# Substitutions in a nanobody designed against an Hpt domain-containing protein

Target, Hpt domain-containing protein: MRNEQNSKIIDYSSALERVGGDESFLKELIDLYIEDFGEKFVQLQKAVEQENLDQVKEIGHSLKGSSGNLSLPSLQEASYQMEMAGKEKNIEKAKKALTLLDQEFRQLNEFLLKNN

Starting nanobody, numbered sequentially along the chain: QVQLQESGGGLVQAGGSLRLSCAASGRTSSLFLMGWFRQAPGKEREFVAAVYLKIGFPYNADSVKGRFTISRDNAKNTVSLQMNSLKPEDTAVYYCAARPRGQSFFGGFDYWGQGTQVTVSS

In silico complex, binder last:
Amino acid sequence: MRNEQNSKIIDYSSALERVGGDESFLKELIDLYIEDFGEKFVQLQKAVEQENLDQVKEIGHSLKGSSGNLSLPSLQEASYQMEMAGKEKNIEKAKKALTLLDQEFRQLNEFLLKNN
Amino acid sequence: QVQLQESGGGLVQAGGSLRLSCAASGRTSSLFLMGWFRQAPGKEREFVAAVYLKIGFPYNADSVKGRFTISRDNAKNTVSLQMNSLKPEDTAVYYCAARPRGQSFFGGFDYWGQGTQVTVSS
């Protein structure tokens, strides 16, 4: 049981409040987030490979927003680091942020899959 | 309503390989996640592997990481579990499971197959 680590992965009470207590709707939003992240992560991999730092910034910004809306603090922070790498035109920071995003997304999914 | 049918179980010697398959039928268009669980006699059911069907992201339990690979074929509504380097500890009934979008939260699965026996002999 990892309640404090779990709240860094997802602050569930905050996320549920944001949807007015509608747990079914929250579950749908989490599923949509997972799909969106997967698609954007592929775009980020390509953008980092191509050193397209404007795209790195924009995708990082988008993921930061969606992570925050669902109260996903670790993913929000990792997305912020990606956005900043793009703003700073820092490809090495973007590579590190890509690794961090992968790690945090994997932790979210492991949490969701193991708590069945 | 979704039906799941496993296949590919059997008897294999330690170090060997098996490939399990799970076909989904019925109202499959809403399926979001499919995976495999296993249960050895006298033990609780445990997670083995899962894959998000649209994005293809797979996840494995630590106990099978590096040995088992889950994959999906959306055209056939099928997921497969390639099991390599099998150990006697992998002996269990393996269940296919599926979750539609928005049904269960935190890894819950709504649909289950009947199971297929995998026996790994020393």

All structures and binding effects described here are computed, not measured.

## 1. Phe32Leu + Ile55Tyr + Arg101Glu

Binder Phe32 and Ile55 rest against target Ile34 and Glu35, while binder Arg101 forms a salt bridge with that glutamate. This combination is predicted to strongly disfavor binding. No reliable pose emerges, but reversing a positive charge beside an acidic surface may cause repulsion.

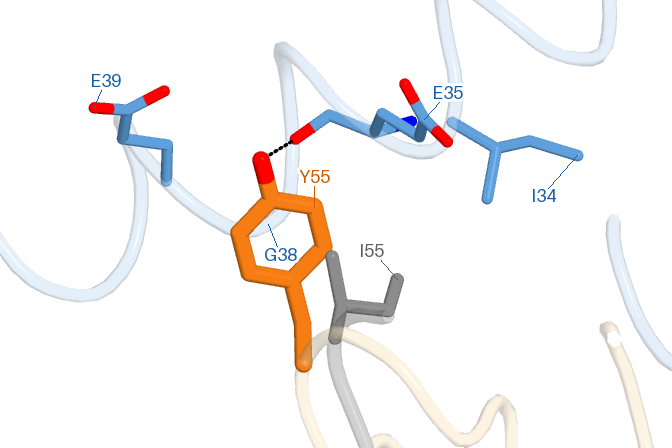
Ile55Tyr near target Ile34, Glu35 and Gly38, with the old side chain gray, the new one orange and target residues blue. These views use one predicted model apiece and draw its polar contacts as dashes; the text counts only contacts that most of the models share.

## 2. Arg99Tyr + Ser104Tyr + Phe106Tyr

Binder Arg99 pairs with target Asp31, Ser104 grazes target Lys27, and Phe106 nestles among target Ile10, Tyr12, Phe111 and Leu112. The model estimates greatly diminished binding. The pose is uncertain; losing a salt bridge or bringing a hydroxyl into a hydrophobic patch could contribute.

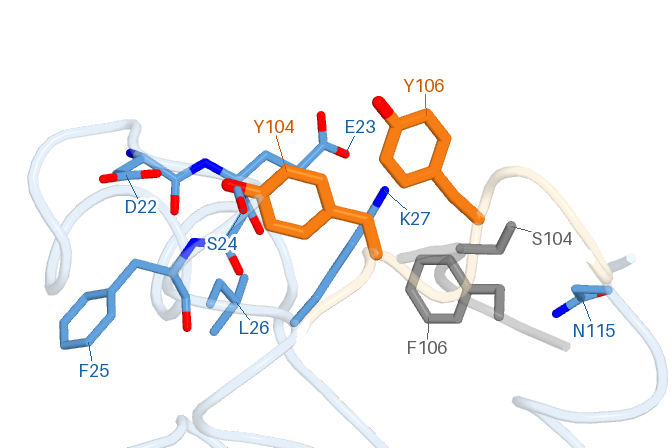
Phe106Tyr and Ser104Tyr, overlaid on the earlier pose, near target Leu26, Lys27 and Asn115.

## 3. Tyr52Pro + Pro58Leu + Phe106Leu

Binder Tyr52 touches target Ile34 and hydrogen-bonds to target Asn109. Binder Pro58 skims target Arg106, and Phe106 covers the hydrophobic patch. Predicted affinity turns out much lower. No dependable pose results, though proline removes the tyrosine's hydrogen-bonding group and may distort CDR2.

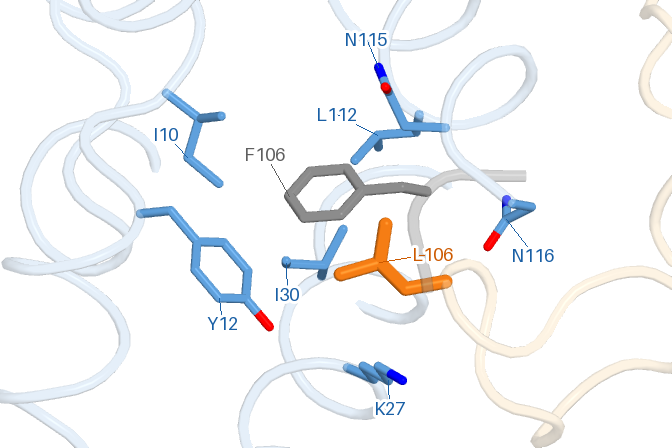
Phe106Leu near target Ile10, Tyr12 and Leu112.

## 4. Phe32His + Arg101Tyr + Gln103Lys

Binder Phe32 and Arg101 engage target Asp31 and Glu35, whereas binder Gln103 has no steady partner. It would seem that these substitutions leave modelled affinity far lower. The mutant's placement is unresolved, with poorer hydrophobic packing and a missing salt bridge as plausible causes.

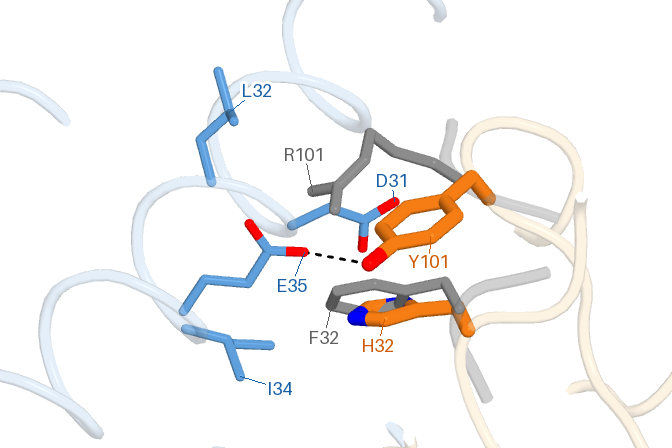
Phe32His and Arg101Tyr near target Asp31, Ile34 and Glu35.

## 5. Phe32Ile + Phe57Asn + Phe105Trp

Binder Phe32 covers target Asp31, Ile34 and Glu35; binder Phe57 meets target Gly38 and Phe105; and the binder's own Phe105 leans on target Lys27. Predicted affinity is diminished versus the running best. Contacts cannot be assigned, but removing rings from CDR1 and CDR2 may reduce buried surface.

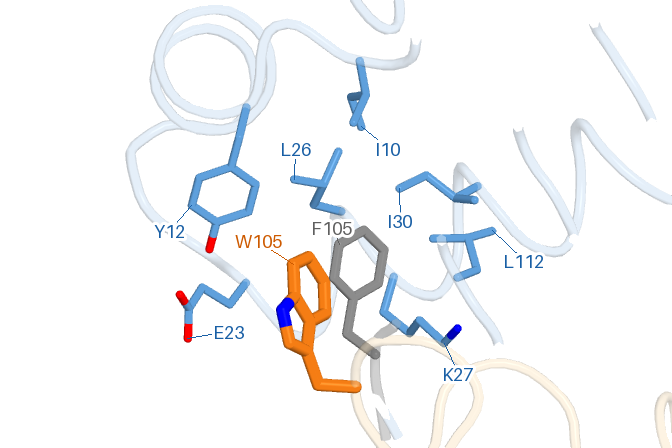
Phe105Trp near target Tyr12, Lys27 and Ile30.

## 6. Gln103Ala + Gly107Thr + Phe109Lys

In the binder, Gln103 lacks a steady contact, Gly107 hydrogen-bonds backbone to backbone with target Leu112, and Phe109 brushes target Leu113. Once substituted, the nanobody is predicted to become a much weaker binder. Its pose is indeterminate, perhaps because branched threonine restricts a loop shape that glycine allows.

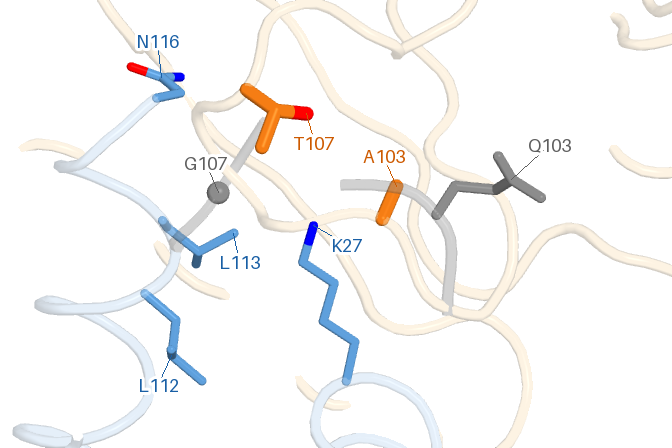
Gly107Thr and Gln103Ala, overlaid on the earlier pose, near target Lys27, Leu112 and Leu113.

## 7. Ser104Pro + Phe105Tyr

Binder Ser104 and Phe105 both touch target Lys27, the serine only lightly. This pair of CDR3 substitutions is predicted to disfavor binding. No trustworthy pose is available to explain why, although proline could constrain the loop.

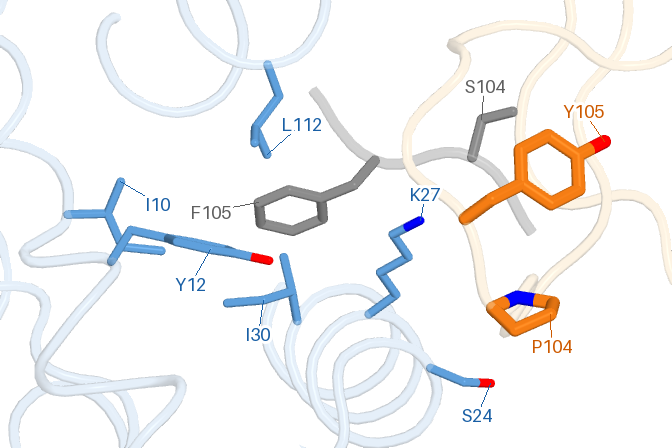
Phe105Tyr and Ser104Pro, overlaid on the earlier pose, near target Tyr12, Ser24 and Lys27.

## 8. Gly107Ile + Phe109Leu

Binder Gly107 hydrogen-bonds to the backbone of target Leu112, and binder Phe109 just reaches target Leu113. The model estimates reduced binding. Neither new residue holds a target contact, and CDR2 loses some packing against target Ile34 and Gly38. Bulk at position 107 may shift the whole binder.

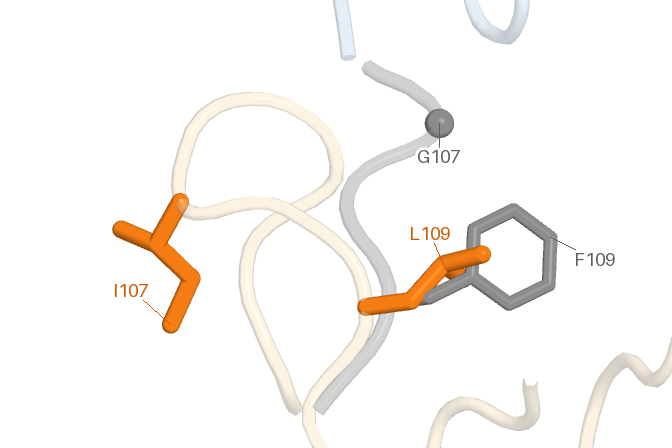
Gly107Ile and Phe109Leu, with the old binder overlaid on the new pose and no target residue near enough to draw.

## 9. Phe32Gly + Gln103Trp + Phe106Asn

Binder Phe32 lies over target Ile34 and its neighbors, Gln103 has no stable partner, and Phe106 occupies the patch around target Tyr12. Computed affinity turns out far lower. The pose is unreliable, plausibly because separate sites lose hydrophobic cover together.

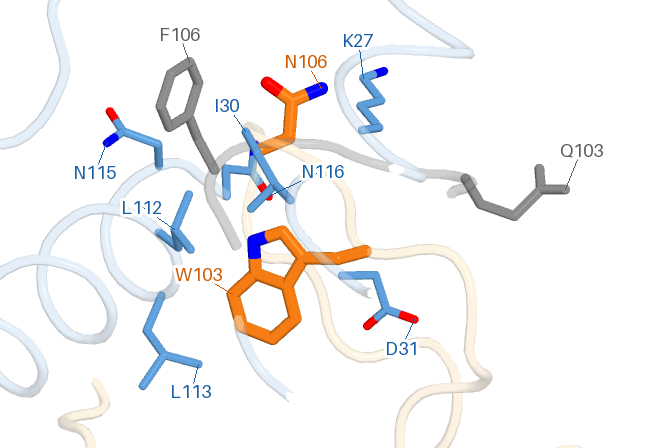
Phe106Asn and Gln103Trp near target Lys27, Ile30 and Leu112.

## 10. Ile55Ser + Phe105Glu

Binder Ile55 spans target Ile34, Glu35 and Gly38, while binder Phe105 rests on target Lys27. The pair appears to leave predicted affinity lower. Ser55 retains only target Gly38, Glu105 makes glancing contact, and binder Lys54 loses its salt bridge to target Glu35. Serine is probably too small to cover this helix face.

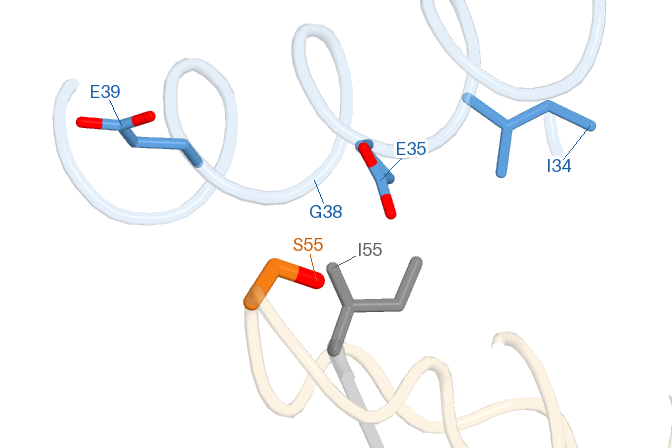
Ile55Ser near target Ile34, Glu35 and Gly38.

## 11. Ile55Thr + Phe105Pro + Phe106Leu

Binder Ile55 sits on the helix around target Ile34, binder Phe105 on target Lys27, and Phe106 on the hydrophobic patch. Modelled affinity is sharply diminished versus the running best. Without a settled pose, added CDR2 polarity and a stiffened CDR3 remain tentative explanations.

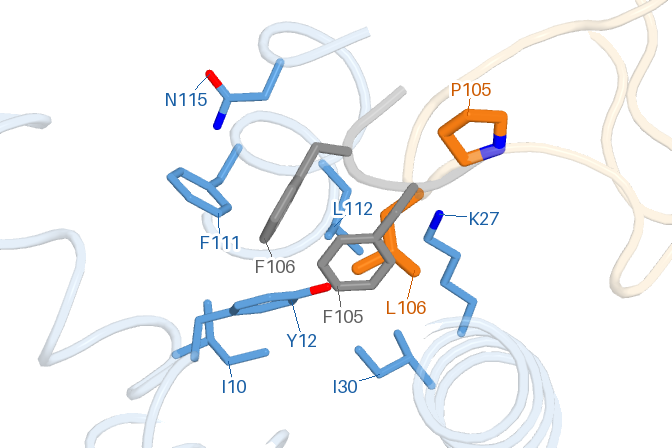
Phe106Leu and Phe105Pro near target Tyr12, Lys27 and Leu112.

## 12. Phe32Ile + Phe57Ile + Phe109Thr

The binder's Phe32 covers target Ile34, its Phe57 meets target Gly38 and Phe105, and its Phe109 grazes target Leu113. With these substitutions, the nanobody is expected to bind far more weakly. Its orientation is uncertain; shorter, branched side chains may not span the surfaces the rings cover.

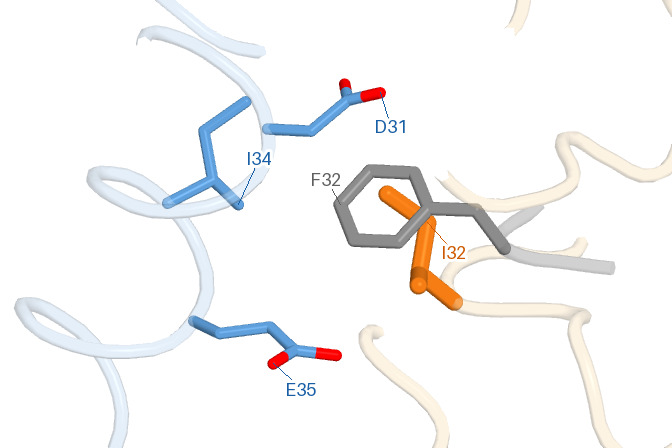
Phe32Ile near target Asp31, Ile34 and Glu35.

## 13. Ile55Leu + Phe57Tyr + Ser104Glu

Binder Ile55 contacts target Ile34, Glu35 and Gly38, binder Phe57 contacts target Gly38 and Phe105, and binder Ser104 skims target Lys27. The combination is predicted to disfavor binding, so the starting design remains the running best. Leu55 releases target Glu35, Tyr57 releases target Gly38, and Glu104 forms no salt bridge. Leucine may fit this helix less closely than isoleucine.

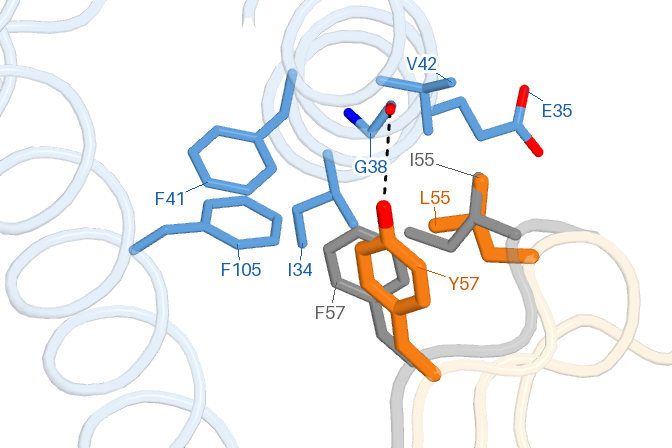
Phe57Tyr and Ile55Leu near target Ile34, Gly38 and Phe105.

## 14. Phe57Tyr + Phe105Glu + Gly108Lys

Binder Phe57 lies against target Gly38 and Phe105, binder Phe105 touches target Lys27, and binder Gly108 brushes target Asn116. The model estimates boosted binding, and this mutant becomes the running best.

Tyr57 keeps target Phe105, Glu105 only grazes target Lys27, and Lys108 has no steady partner. Binder Tyr59 gains packing with target Glu110 but loses its hydrogen bond to target Asn109. These contacts do not readily explain the gain.

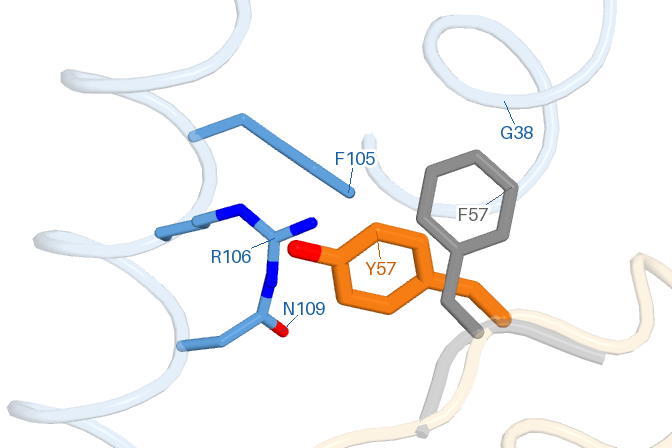
Phe57Tyr near target Gly38, Phe105 and Asn109.

## 15. Arg101Pro + Gln103Ser + Phe106Ile

In the running best, Arg101 touches target Asp31 and pairs with target Glu35, Gln103 skims target Lys27, and Phe106 contacts target Tyr12, Lys27, Ile30 and Leu112. Predicted affinity turns out much lower. Pro101 scarcely reaches target Asp31, and Ile106 keeps the patch except for target Ile30. The lost salt bridge and a constrained backbone are likely contributors.

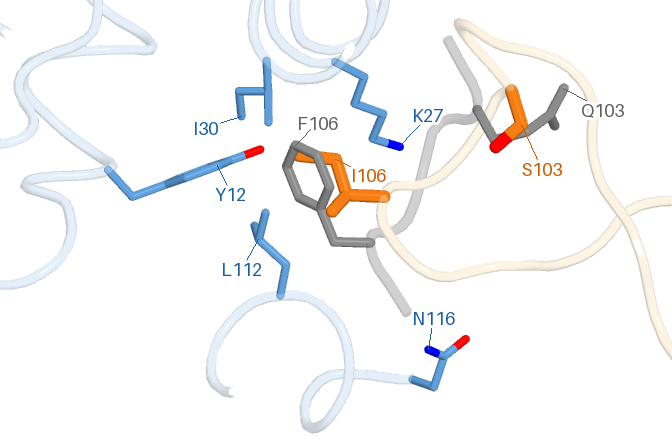
Phe106Ile and Gln103Ser near target Tyr12, Lys27 and Leu112.

## 16. Tyr59Lys + Phe106Leu

Binder Tyr59 rests on target Glu110 and Leu113, while binder Phe106 fills the hydrophobic patch. These substitutions would seem to leave computed affinity far lower. Lys59 keeps the same neighbors, but Leu106 loses target Tyr12 and Ile30. Leucine may fill the patch poorly, and flexible lysine may be a poor replacement for a ring.

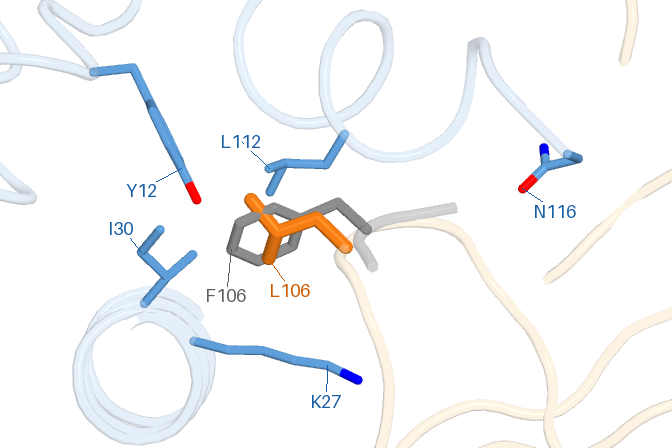
Phe106Leu near target Tyr12, Ile30 and Leu112.

## 17. Leu33Glu + Phe106Ile

Binder Leu33 lightly touches target Leu113, and binder Phe106 sits among target Tyr12, Lys27, Ile30 and Leu112. Predicted affinity improves over the running best, and both substitutions are carried forward.

Ile106 preserves that packing and adds a backbone hydrogen bond to target Asn115, while Glu33 has no steady contact. New hydrogen bonds join binder Tyr57 to target Asp102 and binder Phe109 to target Asn116, although binder Gly107 loses its bond to target Leu112. CDR3 may settle differently against the target's tail. Since mutant 15 also carries Phe106Ile, any benefit evidently depends on the accompanying residues.

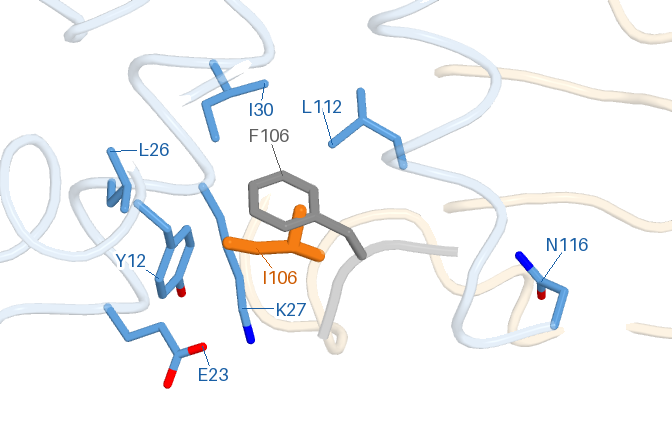
Phe106Ile near target Tyr12, Lys27, Ile30 and Leu112.

## 18. Phe32Asn + Tyr52His + Ile106Glu

Binder Phe32 and Tyr52 share target Ile34, Tyr52 also engages target Phe105 and Asn109, and binder Ile106 fills the patch. Once these substitutions are introduced, the modelled nanobody becomes a much weaker binder. Asn32 hydrogen-bonds to target Asp31 and His52 to target Asn109, but both lose packing, and Glu106 makes only marginal contacts. Polar bonds apparently do not compensate for lost hydrophobic burial.

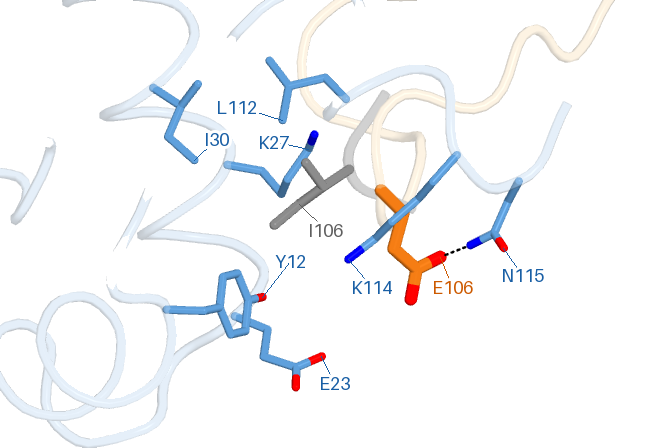
Ile106Glu near target Tyr12, Lys27 and Leu112.

## 19. Ile55Ser + Lys108Arg + Phe109Pro

Binder Ile55 covers target Ile34, Glu35 and Gly38. Binder Lys108 brushes the target's tail, where binder Phe109 makes a backbone hydrogen bond with target Asn116. This set is predicted to disfavor binding and is not kept. Ser55 reaches only target Gly38 and Glu39, Arg108 meets target Asn116, and Pro109 disengages. Binder Ile106 also loses target Tyr12 and Lys27, suggesting that both CDR2 and CDR3 fit less well.

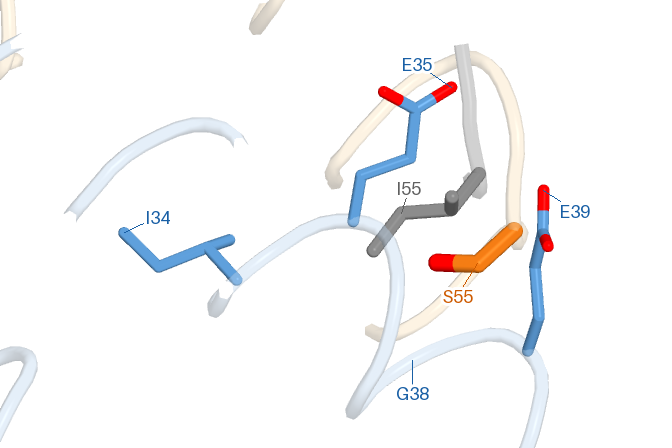
Ile55Ser near target Ile34, Gly38 and Glu39.

## Final design and target preferences

Mutant 17 is the overall best, with predicted binding far better than that of the starting design. It carries Leu33Glu + Phe57Tyr + Phe105Glu + Phe106Ile + Gly108Lys, and its modelled interface is well defined.

Final sequence: QVQLQESGGGLVQAGGSLRLSCAASGRTSSLFEMGWFRQAPGKEREFVAAVYLKIGYPYNADSVKGRFTISRDNAKNTVSLQMNSLKPEDTAVYYCAARPRGQSEIGKFDYWGQGTQVTVSS

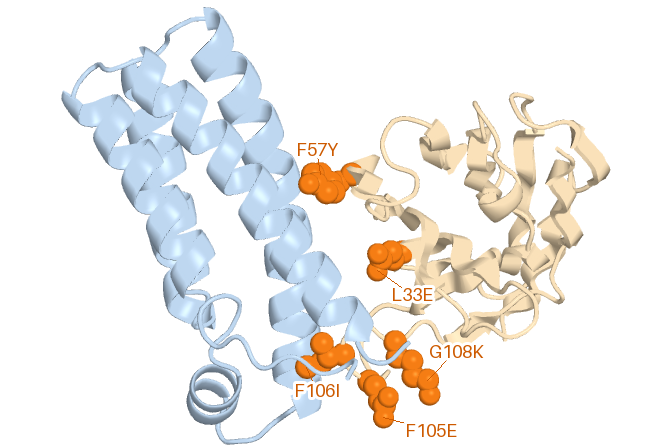
The final complex, with the target pale blue, the binder pale orange and side chains that differ from the start as orange spheres.

No substitution is tested alone, so individual preferences are inferred. The predictions favor hydrophobic cover around target Ile34, supplied by binder Phe32, Tyr52 and Ile55. Beside it, binder Arg99 and Arg101 provide positive charges for target Asp31 and Glu35. Aromatic binder residues Phe47, Tyr52, Tyr57 and Tyr59 line the target helix from Asp102 to Leu113, where tyrosine can both pack and hydrogen-bond.

At binder position 106, the predictions favor a hydrophobic side chain that reaches target Tyr12, Ile30 and Leu112, as isoleucine or phenylalanine can. They also favor keeping Gly107 and Phe109 for backbone bonds to the target's tail, while binder positions 33, 105 and 108 can accept charge. The changes to avoid, on this computed evidence, are small or polar residues at 32 and 55, leucine or polar residues at 106, loss of the salt-bridging arginines, branched residues at 107, and new prolines in the binding loops.